The target is a phage tail assembly protein from Alphaproteobacteria: MTDKTEDKTAPASAAPAGVKTVTLPSSGKVATIRKGKGKDMRLAARHVNPAQDPIGYAMALAAQLTEIDGNPVLPEELDEMEMDDVGAIMSALPGKSLPQEMLSRS

The starting design was an antibody Fv, with its heavy and light chains each numbered sequentially: VH: EVQLVQSGAEVKKPGSSVKVSCKASGYSFRTSQISWVRQAPGQGLEWMGVILPYYGYLNYAQKFQGRVTITADESTSTAYMELSSLRSEDTAVYYCARRGAPLKNSEIYWGQGTLVTVSS VL: NFMLTQPHSVSESPGKTVTISCTRSSGSIGSSSVQWYQQRPGSAPTTVIYENNKRASGVPDRFSGSIDSSSNSASLTISGLKTEDEADYYCQSKELFKNAMVFGGGTKLTVL

Backbone model:
Amino acid sequence: MTDKTEDKTAPASAAPAGVKTVTLPSSGKVATIRKGKGKDMRLAARHVNPAQDPIGYAMALAAQLTEIDGNPVLPEELDEMEMDDVGAIMSALPGKSLPQEMLSRS
Amino acid sequence: EVQLVQSGAEVKKPGSSVKVSCKASGYSFRTSQISWVRQAPGQGLEWMGVILPYYGYLNYAQKFQGRVTITADESTSTAYMELSSLRSEDTAVYYCARRGAPLKNSEIYWGQGTLVTVSS
Amino acid sequence: NFMLTQPHSVSESPGKTVTISCTRSSGSIGSSSVQWYQQRPGSAPTTVIYENNKRASGVPDRFSGSIDSSSNSASLTISGLKTEDEADYYCQSKELFKNAMVFGGGTKLTVL
Repeated sequence: MTDKTEDKTAPASAAPAGVKTVTLPSSGKVATIRKGKGKDMRLAARHVNPAQDPIGYAMALAAQLTEIDGNPVLPEELDEMEMDDVGAIMSALPGKSLPQEMLSRS
Repeated sequence: EVQLVQSGAEVKKPGSSVKVSCKASGYSFRTSQISWVRQAPGQGLEWMGVILPYYGYLNYAQKFQGRVTITADESTSTAYMELSSLRSEDTAVYYCARRGAPLKNSEIYWGQGTLVTVSS
Repeated sequence: NFMLTQPHSVSESPGKTVTISCTRSSGSIGSSSVQWYQQRPGSAPTTVIYENNKRASGVPDRFSGSIDSSSNSASLTISGLKTEDEADYYCQSKELFKNAMVFGGGTKLTVL
């Protein structure tokens, strides 16, 4: 299965397997995004009901999978980030686990 | 302002347990990352474990796995570290350390330390 | 899993500048933020630098931090040394997604 979606990559040998690294365009901070598992989806759903607030759920899942400068972040902290930085994190997430169709229609 | 106040010094016999408390103020406890670190006399800092209450996450250093239990009580904004089967080598000052702020200020604050002396 | 290596001790005269190094054994120094702690005898550690180069509240601007990807290290620089700067200094980073703090061995700064 060779899905060649565009990824901006730093030197590949530095990153752990299954972890993406992104320099955030506005803050300059380093975001590290891991692949999620089903338990990450379940944990995010404990905090934000995806049926009532699918965008808030996507943000909660993004926060669950992301560390910034090696620190865990909360969904409320993403709310205060520059849109460019949030967008960079969202673009690095696993494609099928995000409501990409919801975001791309504008 | 973030403040961390720990319980007082304890003298323990080998084979017993100790439970150290760390009461936080000035910051949301639910959003905290609270680590426990110890320092034996004349030695460096040694990480014991961490709790992130929001995510329900616990991680212990392998050296202490099976002897250490870290808990948190959100209603009192207090974290606890319990170390069982104490040995003389566990004589140390035990610290809690907390991240002080949301993403824009990730400064770490330290409790004053709790001396635990294990002697026969 | 990585180690942070610091010199055991450094010394310098009042008014001078000292730099304390912190070298990471594997993985990039830039993958997680680096903190620096000051510990005076009998006291708890206090943060002097966080996020590689940010001064903690109340820390004088003669303290500065940096990282260097080419040497895979962090540095704490103290200019205009004062006798009250005499302390142990620890660097600290962490493993990604494990939240396990990794400390350097500590550096005793003597101000002669």

All structures and effects on binding described here were predicted by computation, and none was measured.

## Trial 1: Light 94 and 97

Changing light lysine 94 to asparagine and light phenylalanine 97 to glycine left the variant behind the start, the initial working design, in the prediction. Light Lys94 had formed a salt bridge with target Glu67, while light Phe97 lay against target Val19, Thr32, Ile33, Arg34 and Glu67. The variant could not be placed reliably, but losing both charge and ring probably weakened this patch.

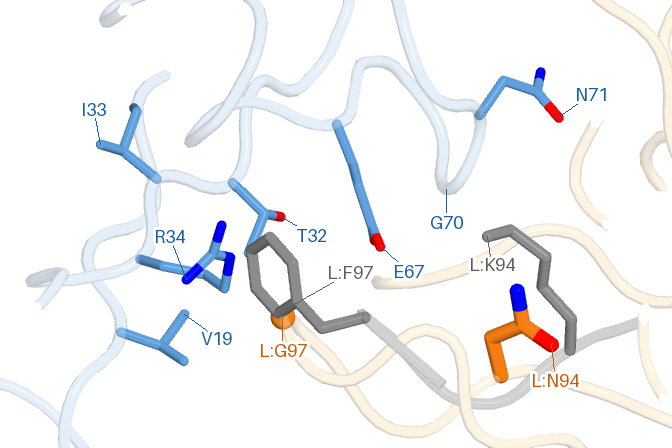
Light lysine 94 to asparagine and phenylalanine 97 to glycine, with old side chains gray, new ones orange, and target residues, including Val19, Glu67 and Gly70, blue. These views use one predicted model apiece and draw its polar contacts as dashes; the text counts only contacts that most of the models share.

## Trial 2: Heavy 54 and 55

Heavy tyrosine 54 to isoleucine, with heavy tyrosine 55 to leucine, came out behind. The rings had together covered target His47, Gln64, Leu74 and Pro75, and heavy Tyr55 had hydrogen-bonded to the backbone of target Val73. Smaller aliphatic side chains presumably could not replace them, though the new arrangement was uncertain.

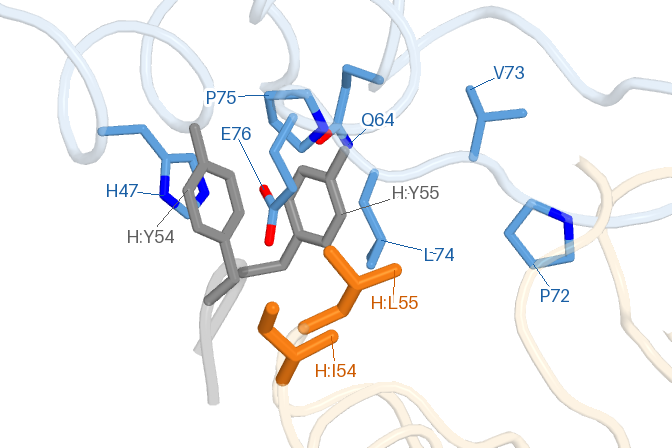
Heavy tyrosine 54 to isoleucine and tyrosine 55 to leucine, beside target His47, Gln64 and Leu74.

## Trial 3: Heavy 99 and 106

With heavy arginine 99 to threonine and heavy serine 106 to tyrosine, the prediction was about level, and the working design stood. The arginine's hydrogen bond to target Asn71 disappeared, as did the light Lys94 salt bridge. The tyrosine may have compensated by resting on Asn71 and hydrogen-bonding to target Glu77.

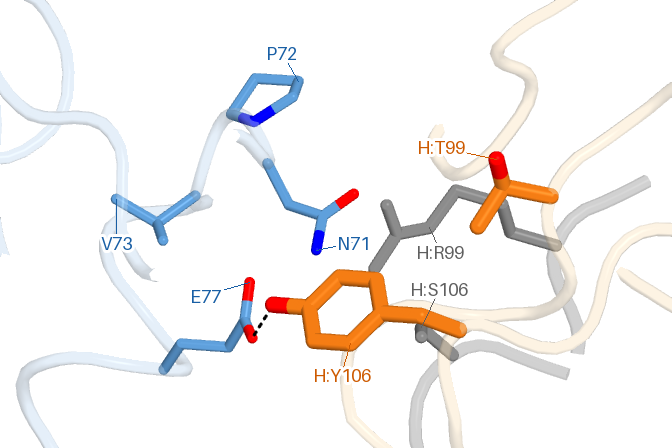
Heavy arginine 99 to threonine and serine 106 to tyrosine, near target Asn71 and Glu77.

## Trial 4: Heavy 54, 99 and 103

Three heavy substitutions, tyrosine 54 to threonine, arginine 99 to lysine and leucine 103 to tyrosine, together fell behind. Heavy Leu103 had contacted target Glu77 and Met81, so all three altered residues at the interface. Without a dependable model of the complex, the loss could not be apportioned.

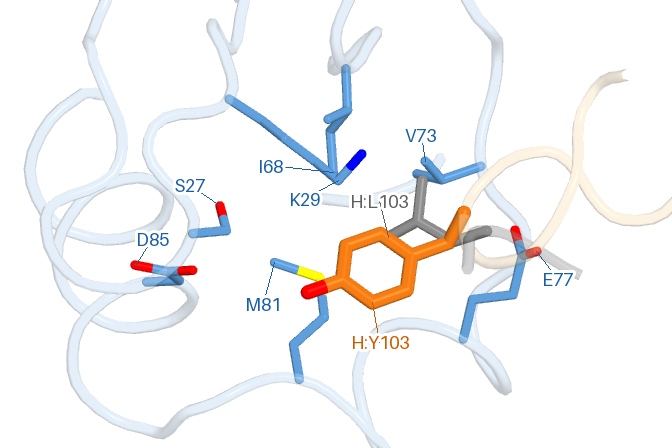
Heavy leucine 103 to tyrosine, near target Ile68, Glu77 and Met81.

## Trial 5: Heavy 99 and light 97

The prediction placed heavy arginine 99 to histidine, paired with light phenylalanine 97 to tyrosine, behind the working design. Histidine may have been too short to reach target Asn71, and the added hydroxyl may have suited the surface around target Val19 poorly. The structure was too uncertain to confirm either idea.

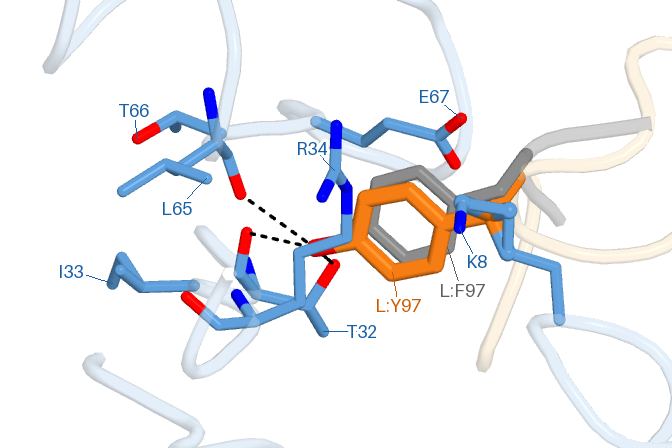
Light phenylalanine 97 to tyrosine, beside target Thr32, Arg34 and Glu67.

## Trial 6: Heavy 54 and 104

Heavy tyrosine 54 to leucine and heavy lysine 104 to asparagine also came out behind. The new contacts were unresolved. Since the lysine had had no lasting partner, removal of the ring from target His47, Leu74 and Pro75 was the likelier cause.

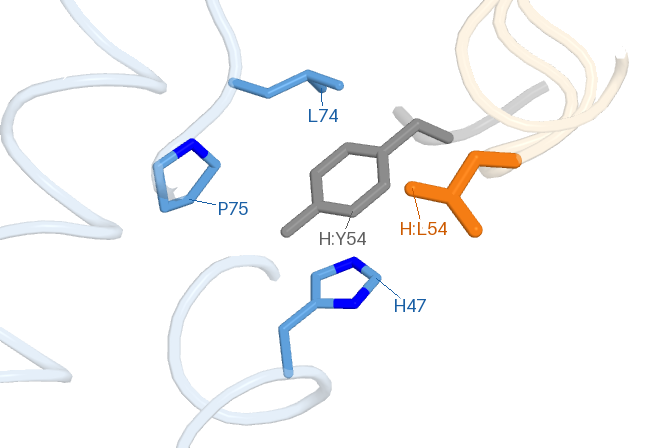
Heavy tyrosine 54 to leucine, overlaid on the earlier pose beside target His47, Leu74 and Pro75.

## Trial 7: Heavy 103 and 106, light 33

Heavy leucine 103 to phenylalanine, heavy serine 106 to glutamate and light serine 33 to arginine finished roughly even and were not kept. The glutamate formed a salt bridge with target Lys29, the arginine formed one with target Asp69, and the ring met target Lys29, Ile68 and Met81. Backbone hydrogen bonds to target Asp69 and Glu77 were lost, perhaps cancelling those gains.

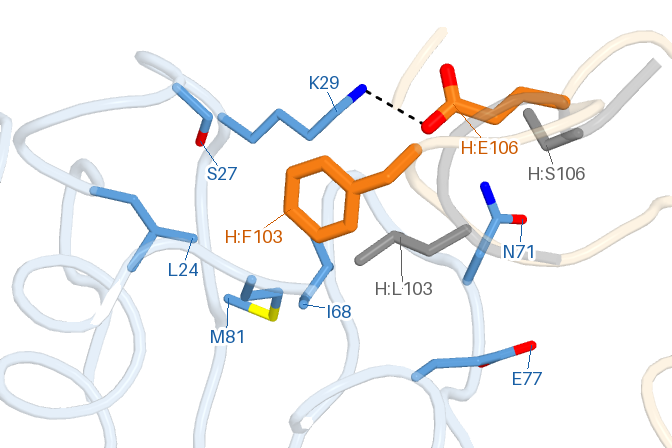
Heavy leucine 103 to phenylalanine and serine 106 to glutamate, near target Lys29, Ile68 and Met81.

## Trial 8: Heavy 31, light 54 and 97

A variant combining heavy threonine 31 to isoleucine, light lysine 54 to tryptophan and light phenylalanine 97 to glutamine trailed in the prediction. Its placement was unclear. Any relief from removing a positive charge near target Lys29 was apparently outweighed, possibly by the loss of the light Phe97 ring or by altered packing against target Leu74.

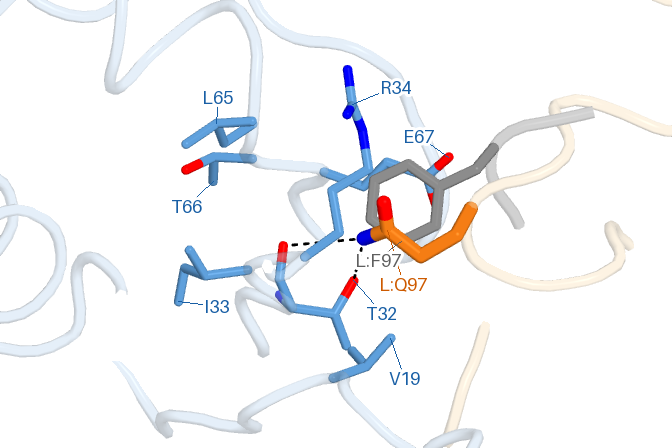
Light phenylalanine 97 to glutamine, beside target Val19, Thr32 and Arg34.

## Trial 9: Heavy 54, light 31 and 97

Heavy tyrosine 54 to tryptophan, light serine 31 to glycine and light phenylalanine 97 to methionine ended behind. The serine had only grazed target Gly70. Both aromatic sites kept hydrophobic side chains, hinting that shape mattered too, although no trustworthy geometry emerged.

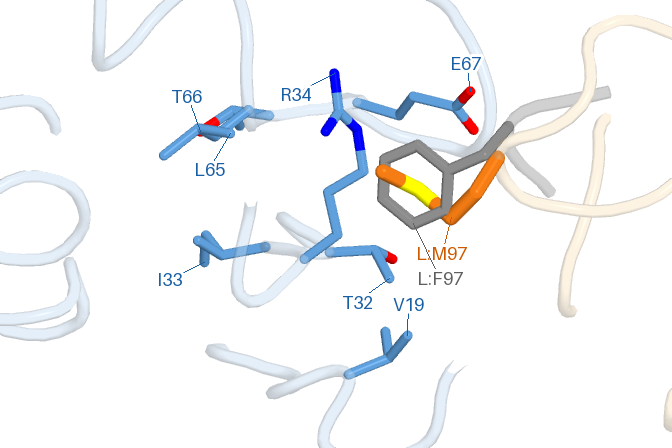
Light phenylalanine 97 to methionine, beside target Val19, Ile33 and Glu67.

## Trial 10: Heavy 102 and light 30

The prediction was essentially unchanged by heavy proline 102 to leucine with light glycine 30 to asparagine, and neither was retained. The leucine exchanged the proline's packing against target Glu77 for a backbone hydrogen bond and reached target Ile68 and Val73, without evident benefit. Light position 30 remained unengaged.

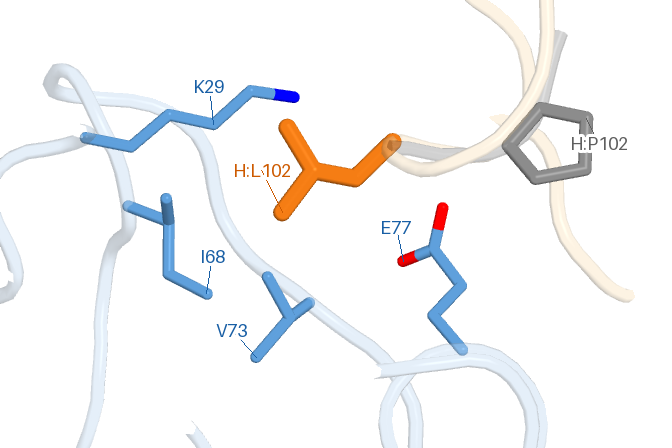
Heavy proline 102 to leucine near target Ile68, Val73 and Glu77, with the old binder overlaid on the new pose.

## Trial 11: Heavy 104 and light 31

Heavy lysine 104 to serine and light serine 31 to leucine came out ahead and entered the working design. The leucine settled against target Ala15 and Thr32, and its backbone hydrogen-bonded to that of target Gly70. Light Lys94 traded its salt bridge for a hydrogen bond to target Asn71. Heavy Ser104 only brushed target Glu77, so the leucine's nonpolar contact offered the readier, though unproven, explanation.

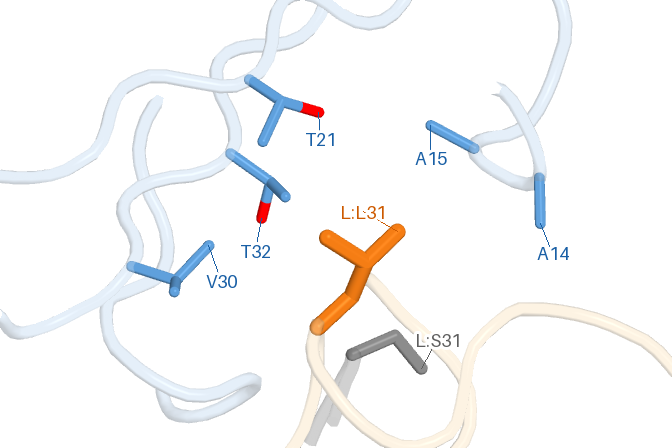
Light serine 31 to leucine, near target Ala14, Ala15 and Thr32.

## Trial 12: Heavy 54 and light 99

Changing heavy tyrosine 54 to arginine and light asparagine 99 to aspartate put the variant behind the new working design. The arginine left target Leu74 and Pro75 for a salt bridge with target Glu76. Light position 99 and heavy Leu52 both released target Pro72, and heavy Tyr55 lost its hydrogen bond. Added charge pairing seemingly could not repay the lost fit along this loop.

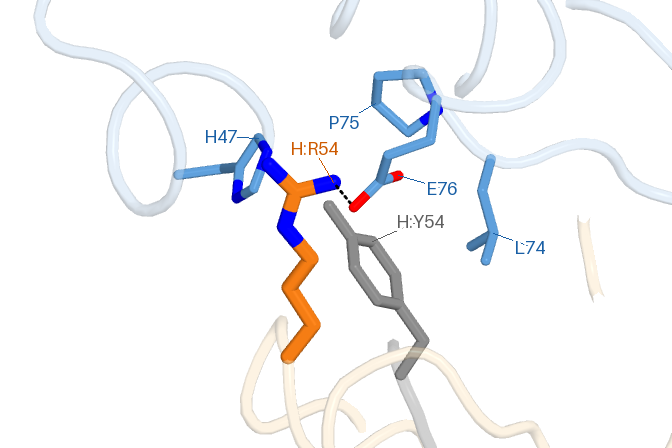
Heavy tyrosine 54 to arginine, beside target Leu74, Pro75 and Glu76.

## Trial 13: Heavy 102 and light 97

Heavy proline 102 to arginine with light phenylalanine 97 to lysine came out far behind. The proline had touched target Asn71 and Glu77, and the phenylalanine had spanned the target's strands. Flexible, charged side chains were probably poor replacements for these rings, but the model gave no settled arrangement.

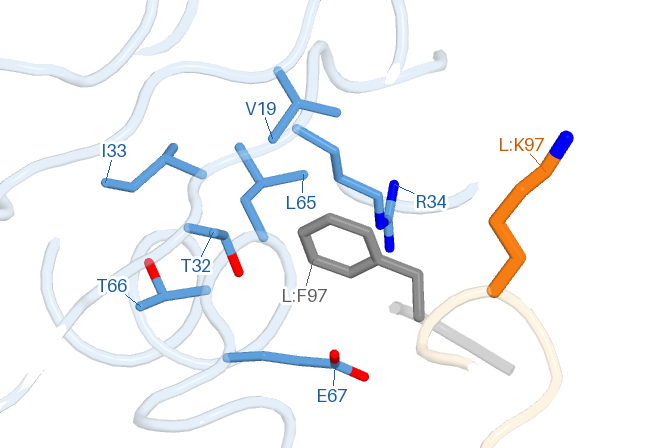
Light phenylalanine 97 to lysine, overlaid on the earlier pose beside target Val19, Arg34 and Glu67.

## Trial 14: Light 33 and 98

Two light substitutions, serine 33 to phenylalanine and lysine 98 to arginine, dropped the variant far behind. The ring touched target Asp69, but the serine's backbone pairing with that residue was gone, as were the contacts of light Lys94 with target Asn71 and light Asn99 with target Pro72. Light position 98 had scarcely been involved, suggesting that the ring's bulk disturbed the fit.

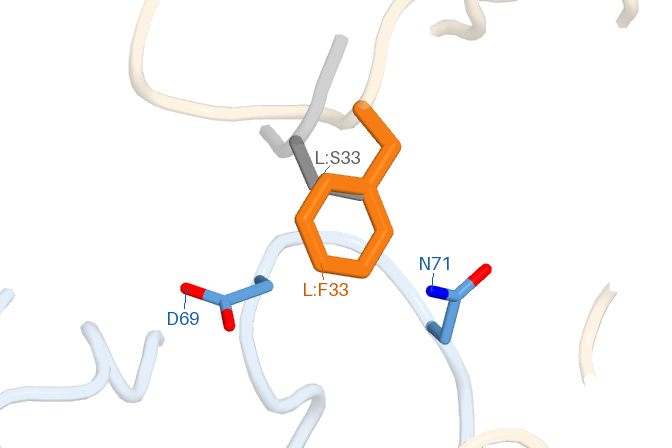
Light serine 33 to phenylalanine, beside target Asp69 and Asn71.

## Trial 15: Heavy 56 and 105

Heavy glycine 56 to glutamate and heavy asparagine 105 to serine moved ahead in the prediction, and both were carried forward. Where glycine had had no partner, the carboxylate formed a salt bridge with target Arg46, a plausible source of the gain. Heavy position 105 stayed unengaged, but contacts shifted along its loop, so an indirect contribution remained possible.

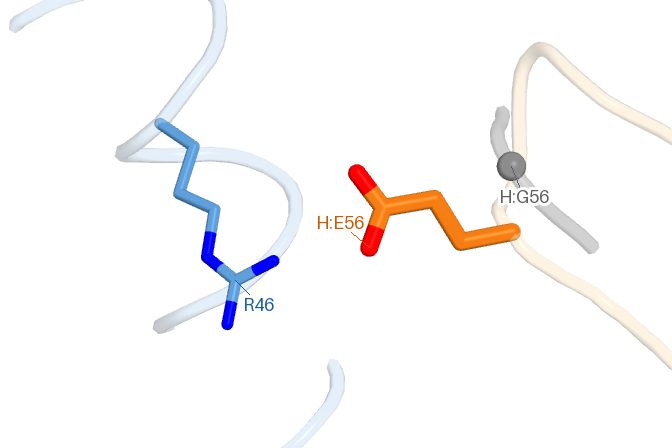
Heavy glycine 56 to glutamate, beside target Arg46.

## Trial 16: Light 33 and 97

With light serine 33 to asparagine and light phenylalanine 97 to tyrosine, the variant fell behind. The asparagine preserved the backbone pairing with target Asp69 but lacked the serine's side-chain hydrogen bond. The tyrosine still lay on target Val19 and Thr32, yet no longer covered Ile33, Arg34 or Thr66, suggesting little room for a hydroxyl.

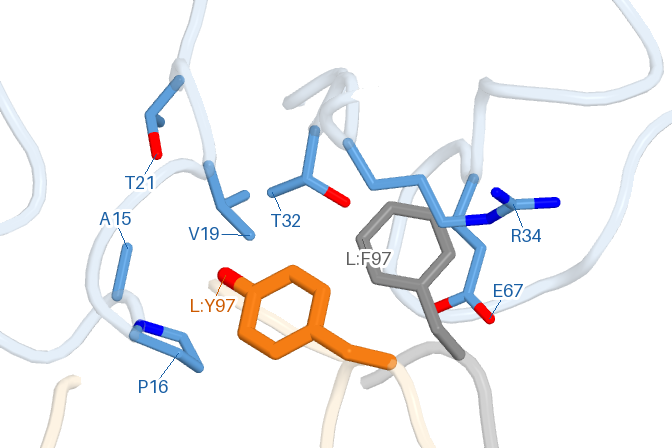
Light phenylalanine 97 to tyrosine, near target Val19, Thr32 and Glu67.

## Trial 17: Heavy 29, 30 and 33

The heavy substitutions phenylalanine 29 to leucine, arginine 30 to tyrosine and glutamine 33 to leucine came out ahead and were adopted. Heavy Tyr30 rested on target His47, which the arginine had only skimmed, and heavy Leu33 gave target Pro72 a nonpolar neighbour; heavy Leu29 made no persistent contact. Heavy Leu103 gained target Pro72 and Leu74 as heavy Arg99 released Asn71 and Pro72. Better hydrophobic packing may explain the joint result.

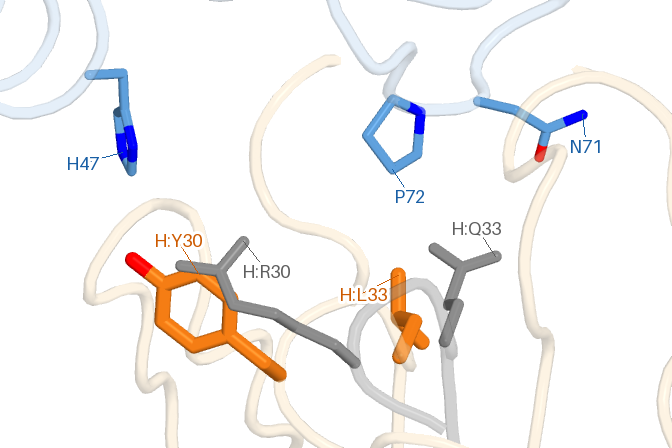
Heavy arginine 30 to tyrosine and glutamine 33 to leucine, near target His47 and Pro72.

## Trial 18: Heavy 102 and light 51

Heavy proline 102 to serine, with light glutamate 51 to aspartate, finished behind in the prediction. The new residues hydrogen-bonded to target Glu77 and Asn71, respectively. However, heavy Leu103 moved from target Pro72 and Leu74 to Ile68 and Val73, and heavy Ser104 lost a backbone hydrogen bond to Asn71, a rearrangement that may have cost more than the new bonds supplied.

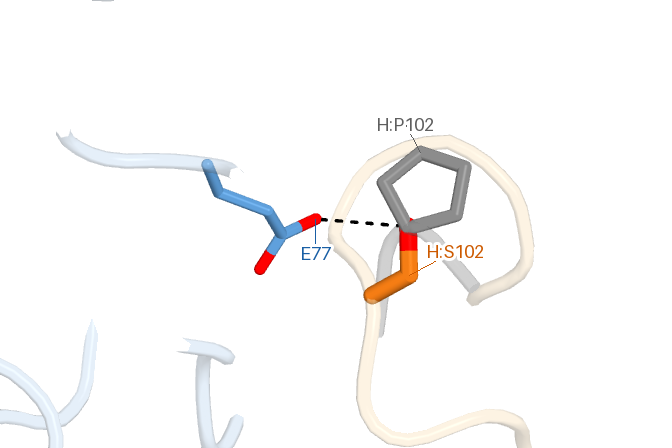
Heavy proline 102 to serine, beside target Glu77.

## What the predictions favor

The best design came from trial 17 and included the substitutions of trials 11 and 15. It came out far ahead of the start in the prediction, with a confidently modelled interface.

Its sequence was: VH: EVQLVQSGAEVKKPGSSVKVSCKASGYSLYTSLISWVRQAPGQGLEWMGVILPYYEYLNYAQKFQGRVTITADESTSTAYMELSSLRSEDTAVYYCARRGAPLSSSEIYWGQGTLVTVSS VL: NFMLTQPHSVSESPGKTVTISCTRSSGSIGLSSVQWYQQRPGSAPTTVIYENNKRASGVPDRFSGSIDSSSNSASLTISGLKTEDEADYYCQSKELFKNAMVFGGGTKLTVL

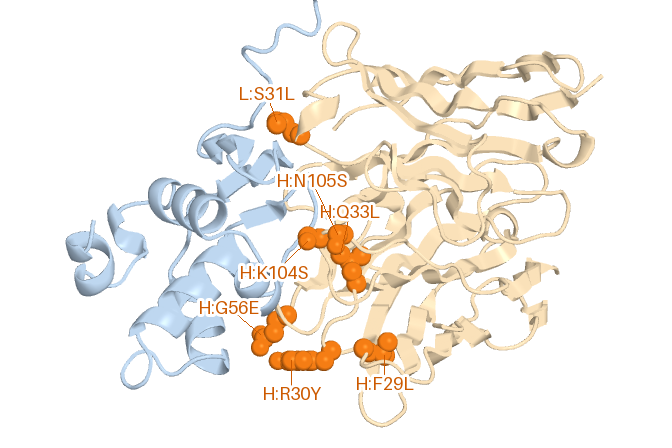
The final complex, with the target pale blue, the binder pale orange and side chains that differ from the start as orange spheres.

The predictions favor two aromatic anchors: light Phe97 across the target's strands around Val19, Thr32 and Glu67, and heavy Tyr54 against target His47, Leu74 and Pro75. Every variant that replaced either fell behind, although neither was changed alone.

Between them, the target's loop from Asp69 to Leu74 is best met by hydrogen bonds from light Leu31, Ser33 and Lys94 and heavy Tyr55 and Ser104, many involving backbone atoms, with heavy leucines 33, 52 and 103 around target Pro72. At the edges, the favored design offers a nonpolar side chain at light 31 for target Ala15, an aromatic one at heavy 30 for target His47, and an acidic one at heavy 56 for target Arg46.

The predictions argue against replacing the anchors, even with similar residues, against bulk at light 33, and against adding salt bridges or hydrogen bonds at the expense of existing packing and backbone pairing.